Q: The target is the mRNA interferase MazF from Gammaproteobacteria: MSRYIPARGDIIYIDFDPAMGREIQKRRPALVVSDQLLSRLTGFVLVCPITSTIRGNNAEVAIDGDIIRGVAISIQLKSLDYRERNIEFVEKADQTVVETMSMLLQELVAV

The starting binder is this nanobody: EVQLVESGGGLVQPGGSLRLSCAASGFAFSFYGMSWVRQAPGKGLEWIGRISTTGRTKYNPSLQSLVTISRDNSKNTLYLQMNSLRAEDTATYYCARDKPLEGRYFDYWGQGTTVTVSS

Predicted structure:
Amino acid sequence: MSRYIPARGDIIYIDFDPAMGREIQKRRPALVVSDQLLSRLTGFVLVCPITSTIRGNNAEVAIDGDIIRGVAISIQLKSLDYRERNIEFVEKADQTVVETMSMLLQELVAV
Amino acid sequence: EVQLVESGGGLVQPGGSLRLSCAASGFAFSFYGMSWVRQAPGKGLEWIGRISTTGRTKYNPSLQSLVTISRDNSKNTLYLQMNSLRAEDTATYYCARDKPLEGRYFDYWGQGTTVTVSS
Repeated sequence: MSRYIPARGDIIYIDFDPAMGREIQKRRPALVVSDQLLSRLTGFVLVCPITSTIRGNNAEVAIDGDIIRGVAISIQLKSLDYRERNIEFVEKADQTVVETMSMLLQELVAV
Repeated sequence: EVQLVESGGGLVQPGGSLRLSCAASGFAFSFYGMSWVRQAPGKGLEWIGRISTTGRTKYNPSLQSLVTISRDNSKNTLYLQMNSLRAEDTATYYCARDKPLEGRYFDYWGQGTTVTVSS
């Protein structure tokens, strides 16, 4: 009966394909930035993909977990149907990572 | 180019304390987890511990009570505090940059600094 419902601060694996151009592709780790209630009610999750290629720029937030290490990419924020994309929980991110990404995303969309 | 330069080694008496530093340059220090590793004369490498990008530490259980790892991202510097030193702590101490994806791999190493514990 119970199915995994992604919560803010979860690090997950999820299928990003199909994707186009310079969008993140394949099955990759990602940081969940949306609230669990949003996902439960809608079937969607907002995620920032994680890559091992660290450029050190202002769009990146360092991920240095027990399992997943790299950077989460704010500008590749995506809304995905997690029920259709083979979502899998990996670990929780540190609270400071979640706060840093939230602040960055707010700046990206602020008027 | 990536550079890691350890300092602070030297001769110390048993029971003493020592603080090692590792100056990092050539990369975005705050984006990488960092480790300390040591090698006693004639022995293999021994992992001491690591500190994550957010300051979370993890230590070799056998050394946990003797060492403290810290970092100062504003100074691009990694630190190792060692207390209650004994002769078996005589070694060359290295800082290393943790490779993304797997924490047991390091992609860059310093030249090391030698600590000798002797009366």

A: All structures and binding effects discussed here are computed predictions, not experimental findings.

Q: With the starting binder as the reference, is the predicted effect of arginine in place of its Pro100 on affinity positive, negative or null?

A: Negative. Pro100, in CDR3, rests against the target's Ser52 and Ile54, and a long, charged side chain probably fits there less well. The variant cannot be placed reliably, so its contacts are unknown.

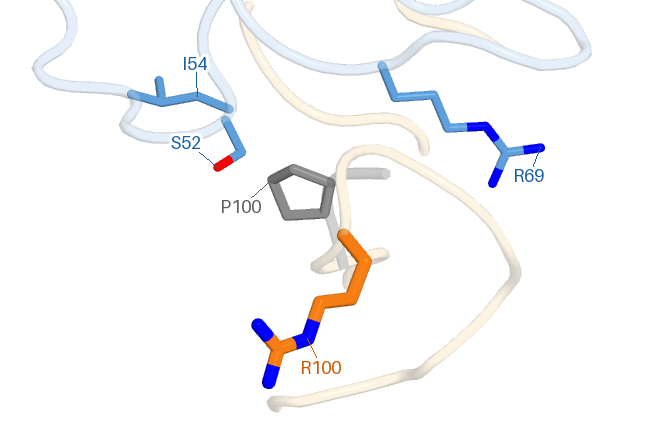
Arginine (new, orange) in place of Pro100 (old, gray), with target residues Ser52, Ile54 and Arg69 in blue. Dashes in these pictures mark polar contacts in a single prediction; the text follows the consensus of the predictions, so the two can differ.

Q: How do threonine in place of Phe31 and asparagine in place of Arg56 alter the way the binder recognises the target?

A: Predicted recognition worsens sharply. Phe31, in CDR1, covers the target's Ile54, Gly56, Glu60, Ala62 and Val71. Arg56, in CDR2, forms salt bridges with target Asp66 and Asp94 and a hydrogen bond to the Asp64 backbone. No dependable structure emerges, and losing either the ring or the charge could be responsible.

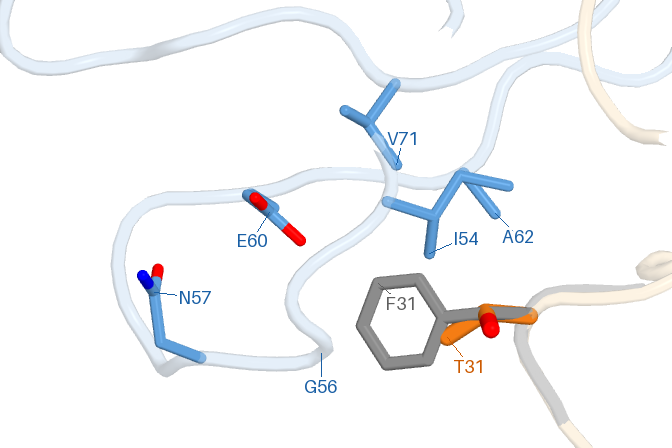
Threonine in place of Phe31, overlaid on the reference pose, with target Ile54, Gly56, Glu60, Ala62 and Val71.

Q: Describe how the variant with leucine in place of Phe31 binds.

A: It is predicted to bind more weakly than the reference, and its placement is uncertain. Leucine is still hydrophobic, so this patch seems to prefer a broad aromatic ring.

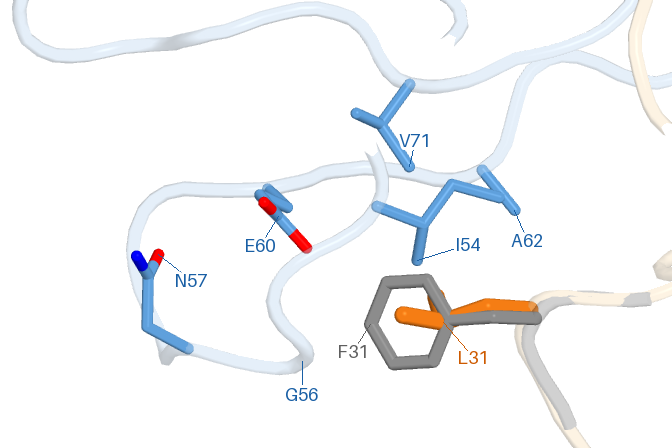
Leucine in place of Phe31, with target Ile54, Gly56, Glu60, Ala62 and Val71.

Q: What effect does histidine in place of Asp98 have on predicted affinity?

A: A strongly negative one. Asp98, in CDR3, forms a salt bridge with the target's Arg69. The new arrangement is unresolved, but histidine lacks the negative charge that pairing needs.

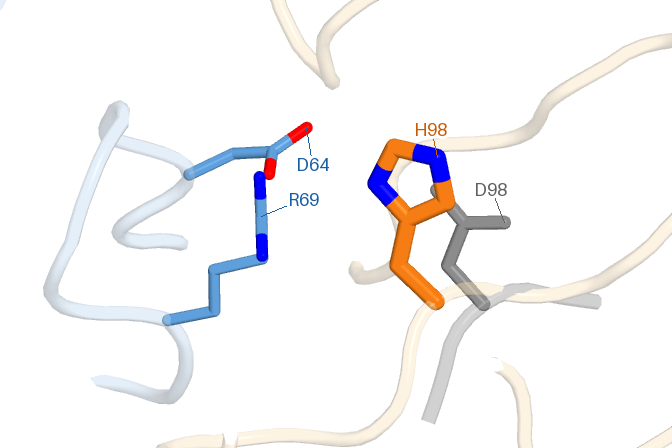
Histidine in place of Asp98, with target Asp64 and Arg69.

Q: How do lysine in place of Gly33 and alanine in place of Gly103 alter recognition?

A: Modelled recognition becomes much worse. Gly33, in CDR1, grazes target Asp64, and Gly103, in CDR3, grazes target Arg69. Added side chains may crowd the interface or strain the loops, though no reliable structure shows this.

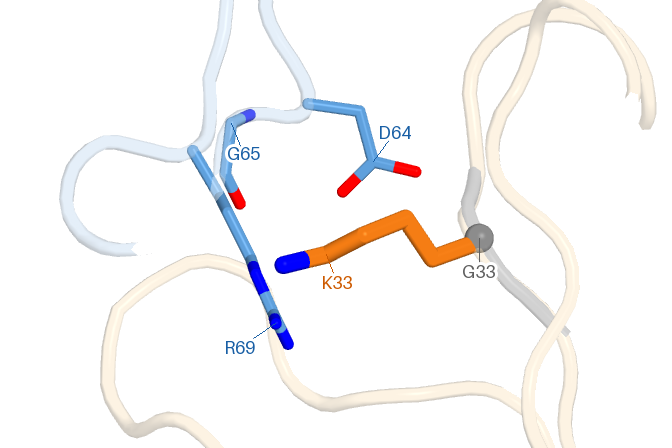
Lysine in place of Gly33, overlaid on the reference pose, with target Asp64, Gly65 and Arg69.

Q: How does the variant with aspartate in place of Gly103 bind?

A: It is expected to bind about as well as the reference, which remains the starting design. A glancing contact with target Arg69 becomes a salt bridge, but the cost of stripping water from the charges may cancel the gain.

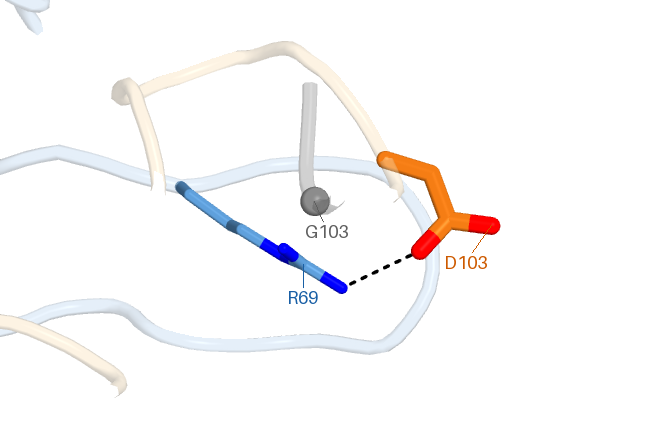
Aspartate in place of Gly103, with target Arg69.

Q: Is the effect of threonine in place of Ser52 and glycine in place of Tyr105 positive, negative or null?

A: Positive for predicted affinity, and this variant becomes the reference. Binder position 52, in CDR2, lies against target Asp64 before and after, while position 105, in CDR3, has no lasting target contact either way. The contacts do not explain the gain, and neither edit can take sole credit.

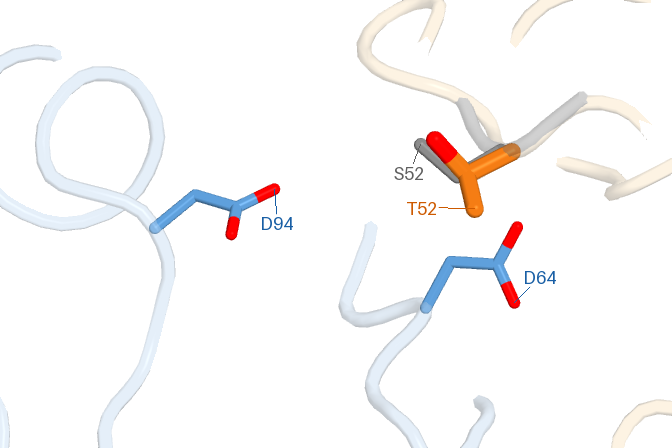
Threonine in place of the binder's Ser52, with target Asp64 and Asp94.

Q: What happens to recognition with proline in place of Asp98 and tryptophan in place of Arg104?

A: It is predicted to worsen greatly, with no clear binding arrangement. Arg104, in CDR3, hydrogen-bonds to the target's Asp66 backbone, although it sits near the similarly charged Arg69. Proline cannot keep Asp98's salt bridge to that arginine, which echoes the histidine result, but tryptophan may also contribute.

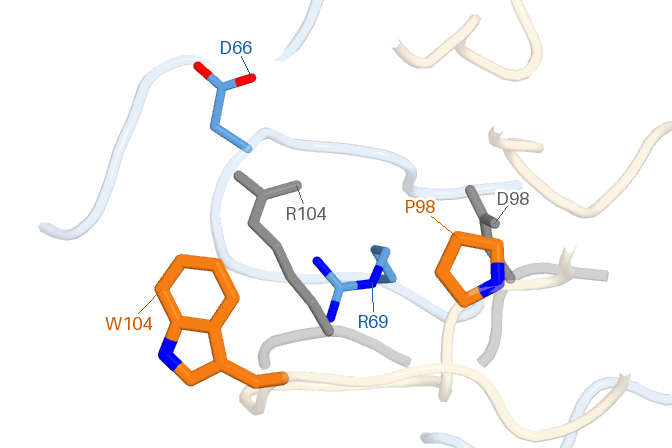
Proline in place of Asp98 and tryptophan in place of Arg104, with target Asp66 and Arg69.

Q: Describe binding with glycine in place of Leu101.

A: Predicted binding is tighter, and the edit joins the reference. Leu101, in CDR3, only brushes target Ser52 and Arg69 in the previous reference. Gly101 makes a backbone-to-backbone hydrogen bond with Arg69, and the binder's Gly103 backbone gains a bond to that residue too. Glycine's flexibility may help the loop settle.

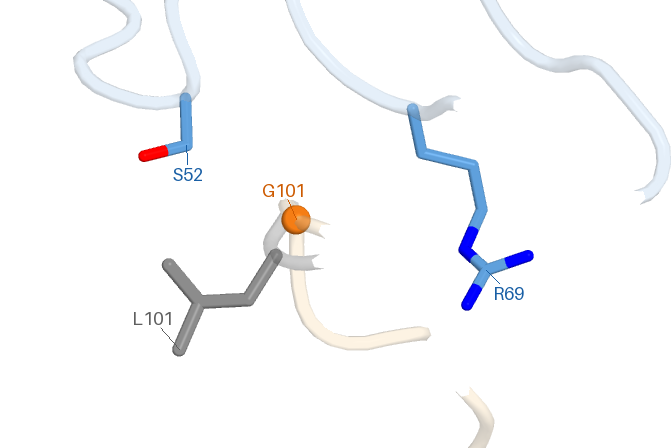
Glycine in place of Leu101, with target Ser52 and Arg69.

Q: What effect do leucine in place of Thr53 and asparagine in place of Lys58 have on computed affinity?

A: A large negative one. In CDR2, Thr53 nestles against target Ala62 and Asp64, with a backbone hydrogen bond to the latter, and Lys58 forms a salt bridge with target Asp66. Extra bulk or lost charge could be the cause, but the variant's contacts are uncertain.

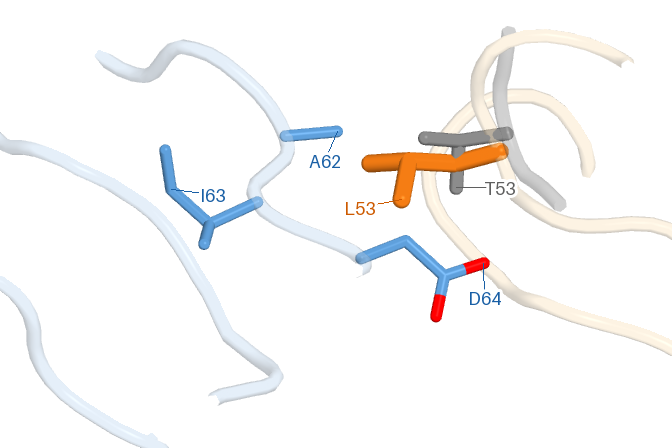
Leucine in place of Thr53, overlaid on the reference pose, with target Ala62, Ile63 and Asp64.

Q: How do tyrosine in place of Pro100 and glutamine in place of Gly103 alter recognition?

A: Predicted recognition worsens markedly. In the reference, Pro100 meets target Ser52 and Ile54, and the Gly103 backbone bonds to target Arg69. Larger residues may reshape CDR3, though the variant yields no trustworthy structure.

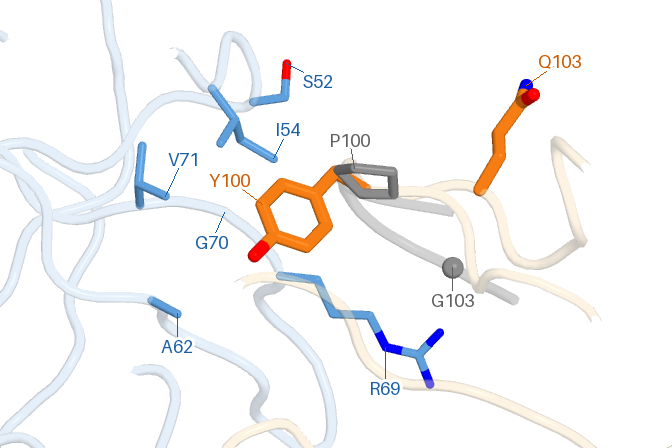
Tyrosine in place of Pro100 and glutamine in place of Gly103, with target Ser52, Ile54, Ala62, Arg69 and Val71.

Q: How does the variant with aspartate in place of Gly55 and proline in place of Arg104 bind?

A: It is predicted to bind more tightly, and both edits enter the reference. Before and after, position 55 in CDR2 has no stable target contact and position 104 only skims target Arg69. Elsewhere, the binder's Asp98 regains its Arg69 salt bridge, missing in the previous reference. Its Gly103 trades the Arg69 bond for a backbone-to-backbone bond with target Ile67, and its Glu102 leaves target Ile68. The benefit may therefore be indirect, and could come from either edit.

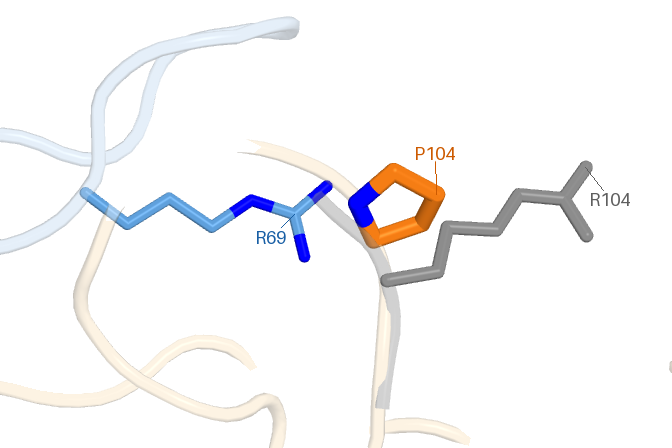
Proline in place of Arg104, with target Arg69.

Q: Is aspartate in place of Lys99 positive, negative or null for predicted affinity?

A: Strongly negative. Lys99, in CDR3, makes only faint contact with target Arg69, and the variant has no convincing placement, so the contacts leave this loss unexplained.

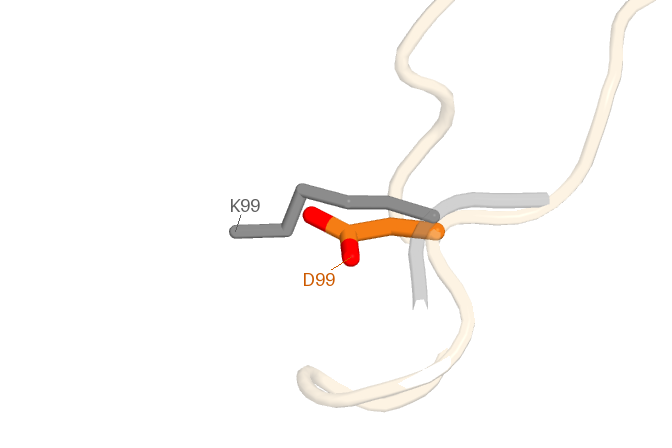
Aspartate in place of Lys99, overlaid on the reference pose, with no target residue close enough to draw.

Q: How does recognition change with aspartate in place of Arg56 and tryptophan in place of Gly101?

A: Modelled recognition is far worse. Arg56 lies against target Asp94 in a salt bridge, whereas aspartate holds no steady contact and may be repelled. Tryptophan keeps the backbone bond to target Arg69 and adds contacts with Pro29, Thr51 and Ser52. That packing does not rescue the pair, and its own effect is unknown.

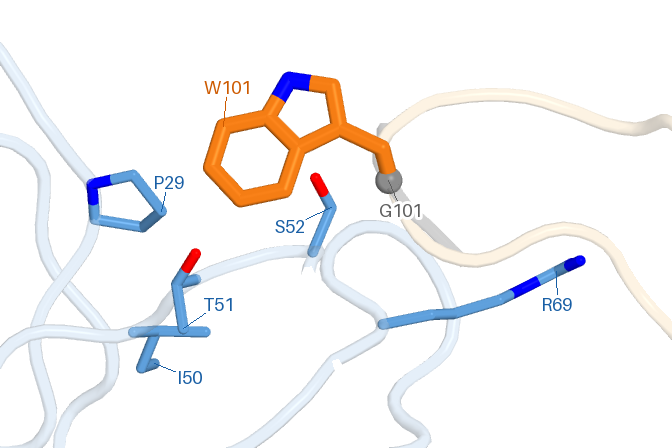
Tryptophan in place of Gly101, with target Pro29, Ile50, Thr51, Ser52 and Arg69.

Q: Describe binding with alanine in place of Asp98 and leucine in place of Pro100.

A: It is predicted to be weaker than in the reference. Alanine gives up the salt bridge to target Arg69, while leucine keeps proline's contacts and also reaches Arg69. The binder's Arg50 switches its salt bridge from target Asp64 to Asp66, and its Glu102 settles against target Ile67 and Ile68. The added packing apparently cannot offset losing the charge, proline's rigidity, or both.

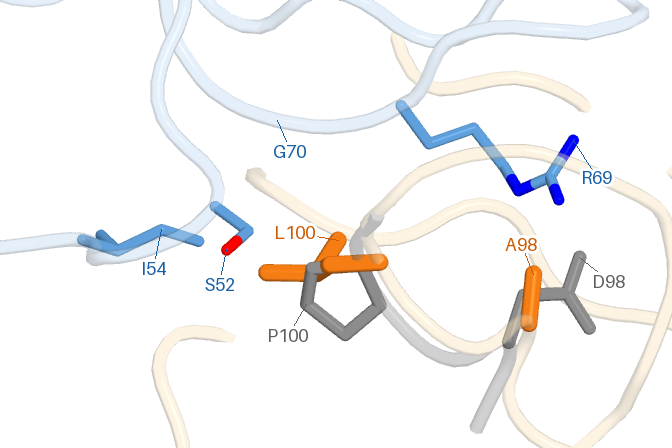
Leucine in place of Pro100 and alanine in place of Asp98, with target Ser52, Ile54, Arg69 and Gly70.

Q: What effect do asparagine in place of Phe31 and methionine in place of Gly33 have on predicted affinity?

A: A strongly negative one. The ring covering the target's Ile54 patch disappears, and methionine may disturb the hydrogen bond that Gly33's backbone now makes to target Asp64. The variant's structure is too uncertain to tell which matters more.

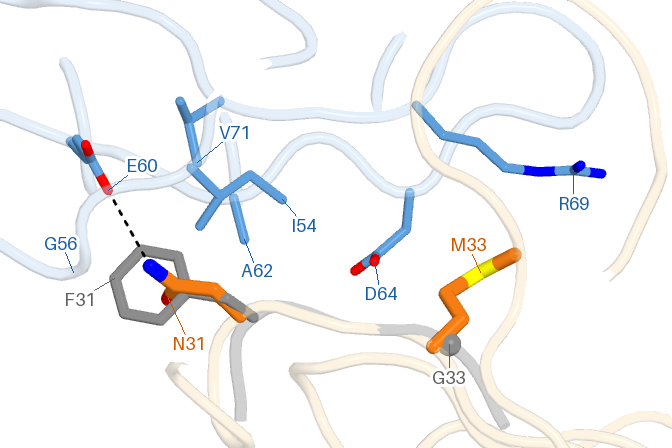
Asparagine in place of Phe31 and methionine in place of Gly33, with target Ile54, Ala62, Asp64, Arg69 and Val71.

Q: Which design is best overall?

A: The one carrying Thr52, Asp55, Gly101, Pro104 and Gly105. It is predicted to bind far better than the start, with a confidently modelled interface.

Its sequence is: EVQLVESGGGLVQPGGSLRLSCAASGFAFSFYGMSWVRQAPGKGLEWIGRITTTDRTKYNPSLQSLVTISRDNSKNTLYLQMNSLRAEDTATYYCARDKPGEGPGFDYWGQGTTVTVSS

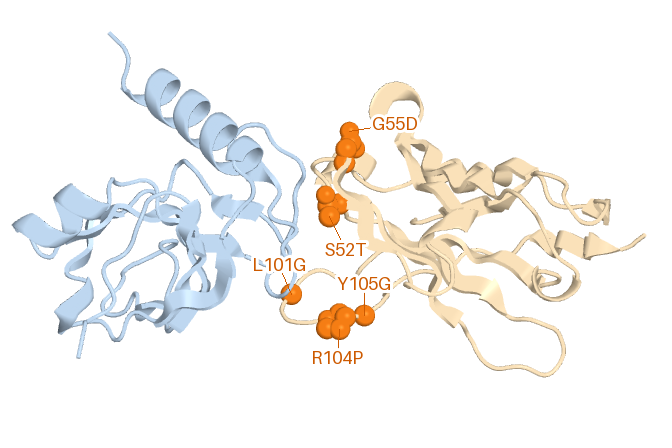
The final complex, with the target pale blue, the binder pale orange and side chains that differ from the start as orange spheres.

Q: What does this target want from a binder?

A: The predictions favor an aromatic Phe31 over the target's Ile54, Ala62 and Val71, a compact Pro100 beside that isoleucine, and an acidic Asp98 facing target Arg69. Along the target's acidic Asp64, Asp66 and Asp94, the best design presents a tiny Gly33, threonines at 52 to 54, and the positive Arg50, Arg56 and Lys58, although no variant tests these singly.

In CDR3, the predictions favor glycine at 101 and backbone hydrogen bonds to target Arg69 and Ile67. They argue against replacing Phe31, removing Asp98's charge, reversing Lys99's charge or enlarging Pro100 and, on the weaker evidence of paired edits, against bulk at binder positions 33 and 53 or losing the positive charges of CDR2.